A leucine lies exposed on a strand of the target, a cohesin domain-containing protein from the Bacteroidota/Chlorobiota group. It belongs to a nonpolar patch bordered by many acidic side chains and a few basic ones. A 65-residue minibinder lays a helix across this patch and reaches the acidic rim with an arginine-rich loop.

Target sequence: MSQRKTYRYKNLSVAVQDNEDVTFTVDFISDVNTSYTLVDIPGNNDPEIDDEGSALLGKGSDLRSEKTIVVCDVDNLADQEDRITINFLVNGEVIVPFDKPKSEEPRPIIVLKIKFPEP

Starting binder: RRRRLNRERFRRRGGRYYVWDGNEWVEADIDEEALRDLSEEERWEEIMERLMIMYVILRAAALQQ

Structure prediction before any mutation:
Amino acid sequence: MSQRKTYRYKNLSVAVQDNEDVTFTVDFISDVNTSYTLVDIPGNNDPEIDDEGSALLGKGSDLRSEKTIVVCDVDNLADQEDRITINFLVNGEVIVPFDKPKSEEPRPIIVLKIKFPEP
Amino acid sequence: RRRRLNRERFRRRGGRYYVWDGNEWVEADIDEEALRDLSEEERWEEIMERLMIMYVILRAAALQQ
């Protein structure tokens, strides 16, 4: 019996200005009933996103010191859906267009590792 | 350099890692020796990823009750 599959996107890079606010977004395209996302950023105020939504991560300059790690747990997909399609965005730009068959893994765990270099 | 653990969610004690499930600290199955071939940065990232995965799974389970 297999464990839940984890999908990893490790070499993501989004150039941001030092004084630019950086917002991360989980946007459901499929009808996802339940998901939970934790974002690990520098500092102690790591955002959590319940289902779809957005979280302010901070200024570009504050995020450069190390990678931002995102873990999204897709716990429940509506019965009628046969694909899990979720856009992950930074400042309105899709950085991962996640799109996988439900039959491959109906409850995926999705990991993103993102650097925010200077442009 | 290396980000320190968020003490509200994660704890390292005696070489072992724990995750807060909303009610108690649950020991994570992390063997640092198995990660010895990774760089220090890569090892920290792997450990943090595993702790975060455990946290979100436990959090989801708690919310269903």

Every structure and every effect on binding described here comes from computation, not experiment. Each candidate is made from the parent, the best design up to that point.

Engineered into the starting binder, A60S is predicted to tighten binding. The helix alanine only grazes target D73 and D75, whereas serine hydrogen-bonds to D73 and rests against D75. A small hydroxyl seems to suit this acidic edge, and the candidate becomes the parent.

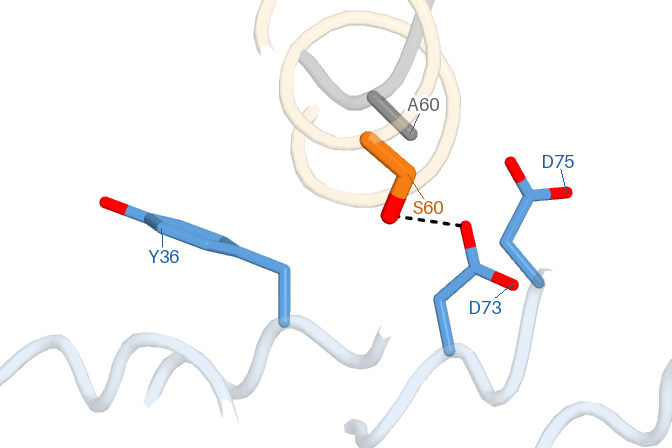
A60S beside target Y36, D73 and D75, with the old side chain gray, the new one orange and target residues blue. Here and below, any dashes link polar atoms that lie close in one sampled model; the discussion ignores those that don't recur across predictions.

Taken together, M48R, V56F and S60W appear to disfavor modelled binding strongly. Arginine gains salt bridges to target D40 and E66, and phenylalanine touches more of the sheet, but tryptophan loses the hydrogen bond to target D73. Binder I53 also parts from target V71, suggesting that the added bulk disturbs the seating of the helix. The parent stands.

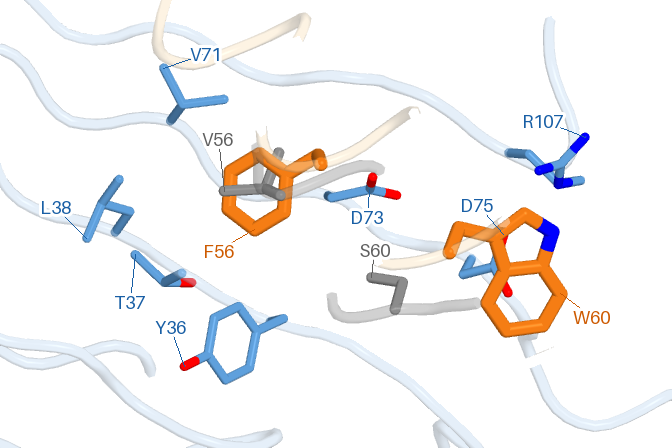
V56F and S60W with target Y36, L38, V71, D73 and D75.

The predicted effect of R2P on binding is neutral. Arginine and proline alike merely brush target E66, so this loop position apparently has little to lose. The substitution is not kept.

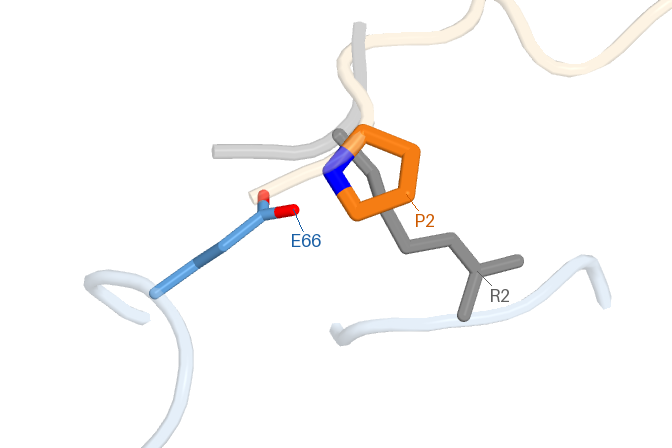
R2P near target E66.

With D21S, Y55F and Q64N, computed affinity increases. Phenylalanine gives up the tyrosine's hydrogen bond to target E48 and lies against Y36 and L38, a plausible home for a nonpolar ring. Binder R59 gains a salt bridge to target D50. Asparagine preserves the hydrogen bond to target D75, while binder position 21 makes no lasting contact. No single substitution can be credited, and all three enter the parent.

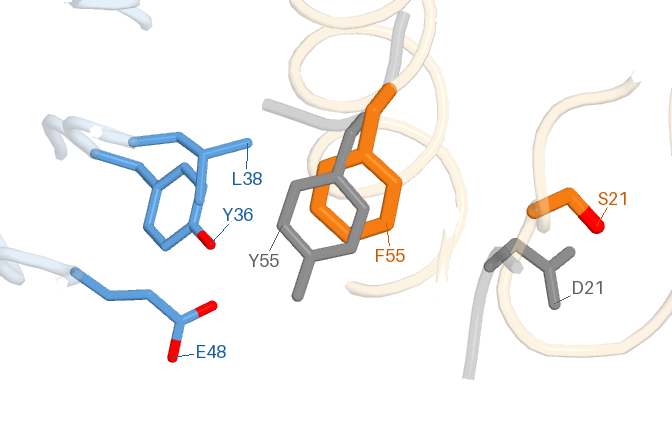
Y55F and D21S, shown with target Y36, L38 and E48.

The binder bearing R1M, R59K and N64D is expected to stick less well than the parent. Lysine still leans on target Y36 but lacks the salt bridge to D50, and aspartate replaces a hydrogen bond to target D75 with a nearby like charge. Either could explain the decline, whereas binder position 1 has little contact to lose. The candidate is set aside.

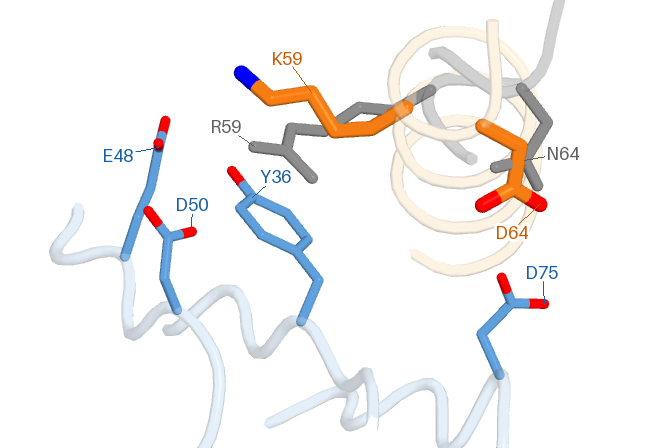
R59K and N64D with target Y36, E48, D50 and D75.

R3K, E49Q and V56T are predicted to leave the binder less able to bind. Lysine loses the loop's salt bridge to target E66. Glutamine exchanges salt bridges to target R8 and K113 for a hydrogen bond to K113. Threonine adds a hydrogen bond to target D73, apparently too little to offset the lost charge pairs. The parent is retained.

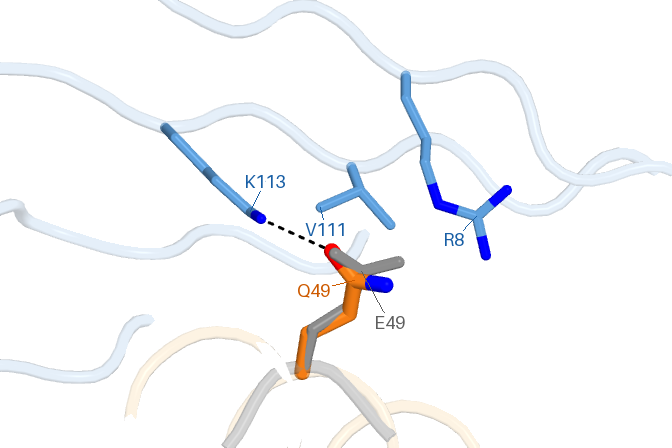
E49Q with target R8, V111 and K113.

Introduced into the parent, R4D and W44Y tighten modelled binding. Tyrosine hydrogen-bonds to target D40, where tryptophan has no stable contact with the target. The aspartate only skims target N44, yet binder R7 now pairs with target D40 and D46, and binder F10 meets target L38. The loop may be settling differently, though the two substitutions cannot be separated. Both are carried forward.

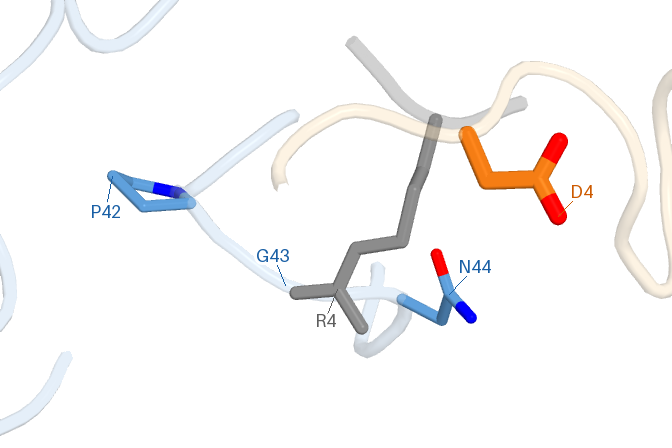
R4D near target P42, G43 and N44.

Taken on its own, R7A appears binding-neutral in the prediction. Alanine abandons the salt bridges to target D40 and D46, while binder N6 picks up a hydrogen bond to the latter. That may compensate, or the bridges may be worth little, as exposed ion pairs often are. The parent keeps R7.

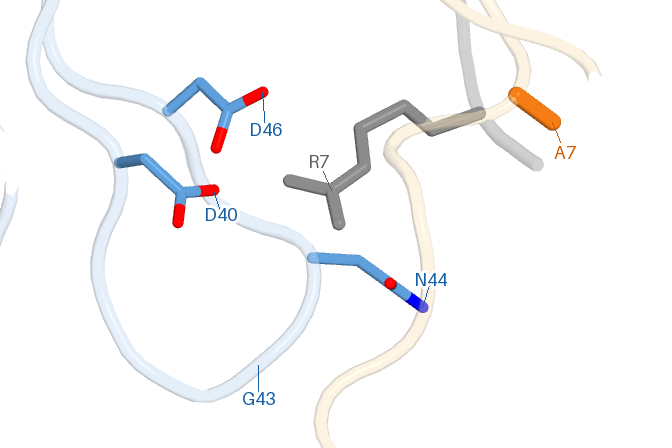
R7A with target D40, G43, N44 and D46.

The computed effect of R2K is neutral. Lysine settles against target I41, P42 and E66 and hydrogen-bonds to the backbone of K67, but binder R3 loses its salt bridges to target D40 and E66. One basic residue seems to take over from its neighbor, and the parent is unchanged.

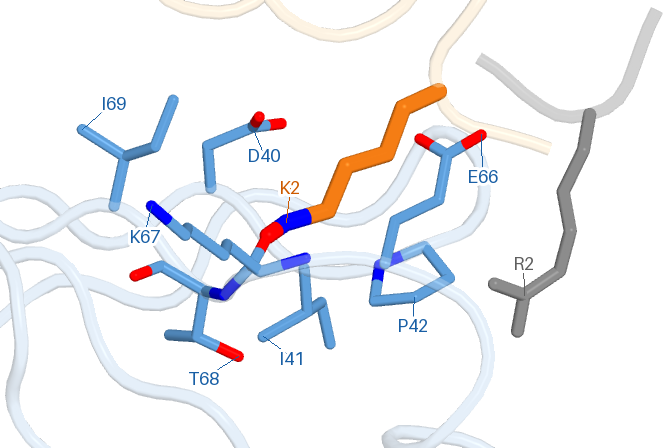
R2K with target D40, I41, P42, E66 and K67, the old binder laid onto the new pose.

For the candidate combining R9A, F10V and M52K, predicted affinity falls sharply. Methionine spans target L38, V39, D40, I69 and V71, whereas lysine leaves the nonpolar residues to pair with D40 and D46. Alanine forfeits salt bridges to target D46 and E48, binder positions 9 and 10 both release target L38, and the pose shifts. A charge probably fits poorly at the hydrophobic center, although the other losses may contribute. None is kept.

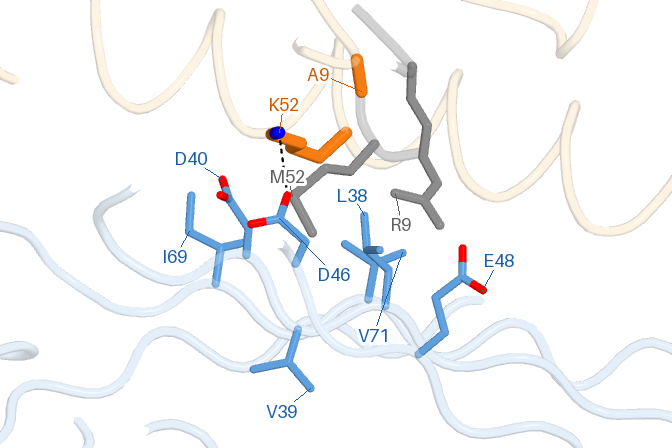
M52K and R9A with target L38, D40, D46, E48, I69 and V71.

The binder bearing R3W, R59Y and S60H is expected to hold the target less well than the parent. Histidine gains hydrogen bonds to target T34 and D73, but replacing the arginines removes their salt bridges to target D40, E66 and D50. Lost charge complementarity plausibly outweighs the new contacts, and the parent stays.

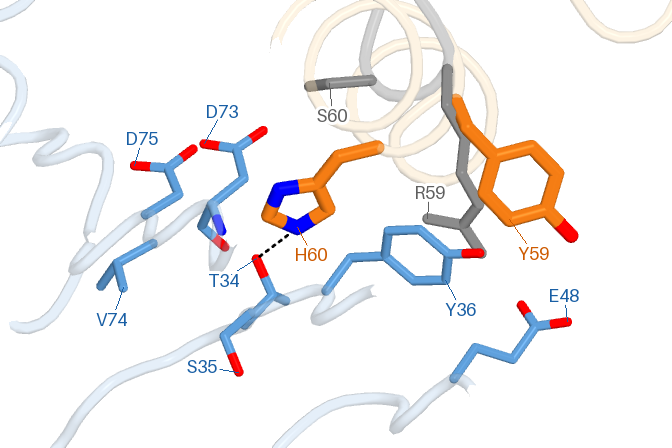
S60H and R59Y with target T34, S35, Y36, D73 and D75.

E49N is predicted to leave the binder far less able to bind. Glutamate lies over target V111 and forms salt bridges to R8 and K113, all of which the shorter, uncharged asparagine scarcely reaches. Because this substitution comes alone, it ties the loss to binder position 49, where reach and negative charge probably both matter. The glutamate remains.

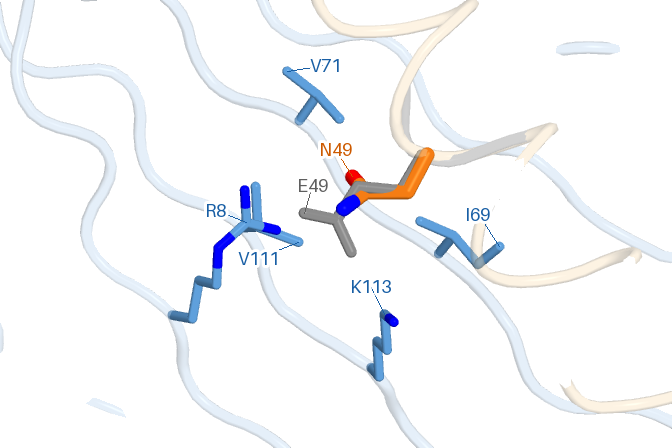
E49N with target R8, I69, V71, V111 and K113.

Engineered into the parent, R3T, F10Y and V56F greatly loosen predicted binding. The binder cannot be placed reliably, so new contacts offer no explanation. In the parent, V56 fits against target Y36, V71 and D73. Phenylalanine has now appeared there in two much poorer candidates, which hints at limited room without proving it. The candidate is dropped.

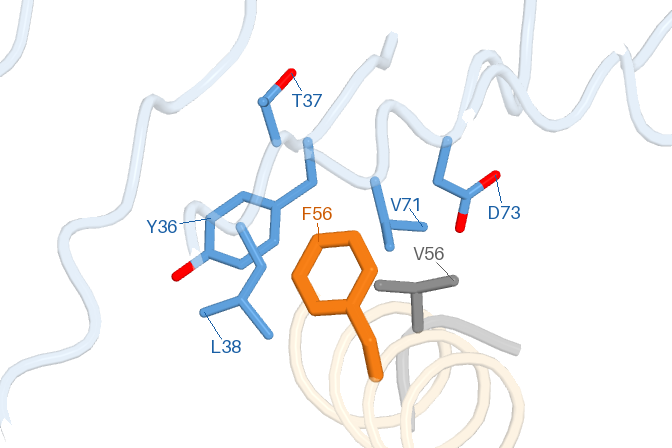
V56F with target Y36, T37, L38, V71 and D73.

As a set, R2L, Y44W and M54S appear to disfavor computed binding strongly. Restoring tryptophan removes the hydrogen bond to target D40, and binder R7 and F10 lose their contacts. Since R7A sheds those R7 and F10 contacts without penalty, the tyrosine is a likelier cause. Binder M54 has no persistent target contact, but serine there might destabilize the helix. The parent is kept.

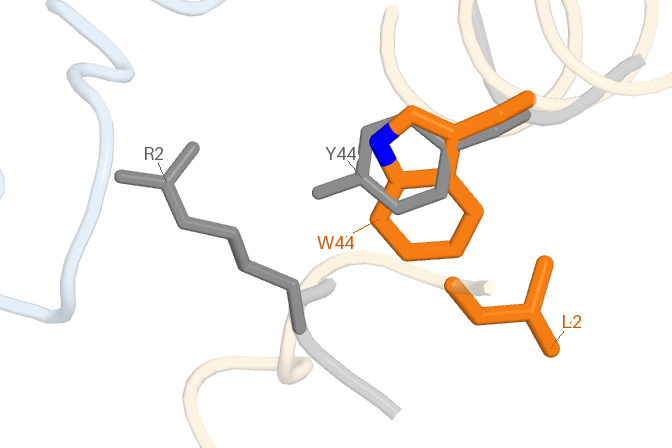
R2L and Y44W, the old binder laid onto the new pose, with no target residue near enough to draw.

The joint effect of D4E and R9Y on modelled binding is negative. Tyrosine hydrogen-bonds to target E48 but lacks the arginine's salt bridges to D46 and E48 and its contact with L38. Binder position 4 hardly engages the target either way, so the missing arginine is the more plausible cause. Neither substitution is adopted.

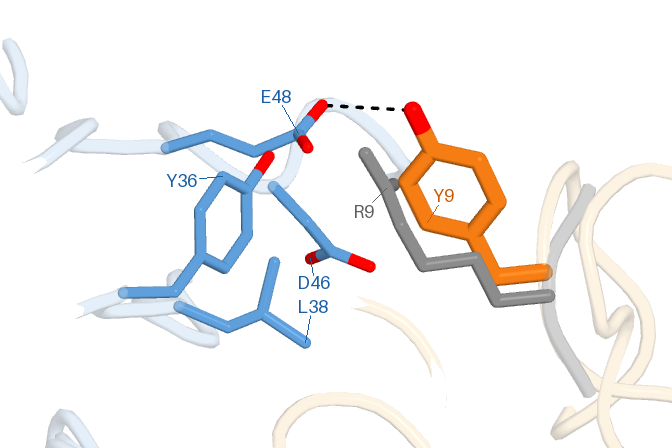
R9Y with target Y36, L38, D46 and E48.

With R3Y and E49N, expected affinity drops steeply. Tyrosine loses the arginine's hold on target D40, E66 and the K67 backbone. Asparagine manages a hydrogen bond to target R8, but both of the glutamate's salt bridges are gone. E49N alone already carries a large penalty, so the share of R3Y is unclear. The parent stands.

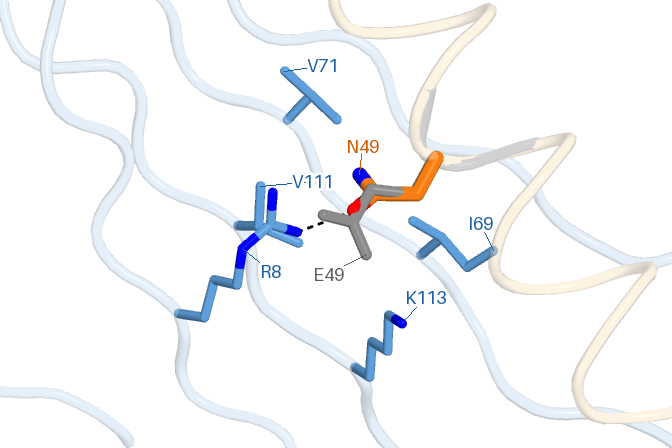
E49N beside target R8, V111 and K113.

The best design overall carries R4D, D21S, W44Y, Y55F, A60S and Q64N. It is predicted to bind far better than the starting binder, and its interface is modelled with confidence.

Final binder: RRRDLNRERFRRRGGRYYVWSGNEWVEADIDEEALRDLSEEERYEEIMERLMIMFVILRSAALNQ

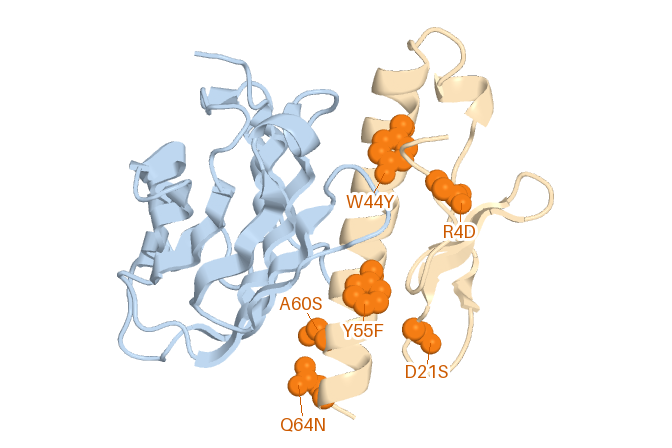
The final complex, with the target pale blue, the binder pale orange and side chains that differ from the start as orange spheres.

Against this target, the predictions favor a nonpolar helix face surrounded by matched charges. Binder M48, M52, I53, F55, V56 and I57 cover the patch formed by target Y36, L38, I69, V71, I109 and V111. The clearest single preference is for glutamate at binder position 49, long enough to pair with target R8 and K113. Arginines at binder positions 3, 9 and 59 complement the acidic rim, though their support comes from combined substitutions, and binder R7 appears dispensable. Serine is favored over alanine at binder position 60, beside target D73 and D75. Tyrosine at 44, bonding to target D40, and phenylalanine at 55 each belong to a favored combination.

The predictions argue against shortening and neutralizing binder E49. More tentatively, they disfavor a charge at binder position 52, a bulky ring at 56, an acid at 64 facing target D75, and trading the salt bridges of binder R3, R9 and R59 for neutral contacts.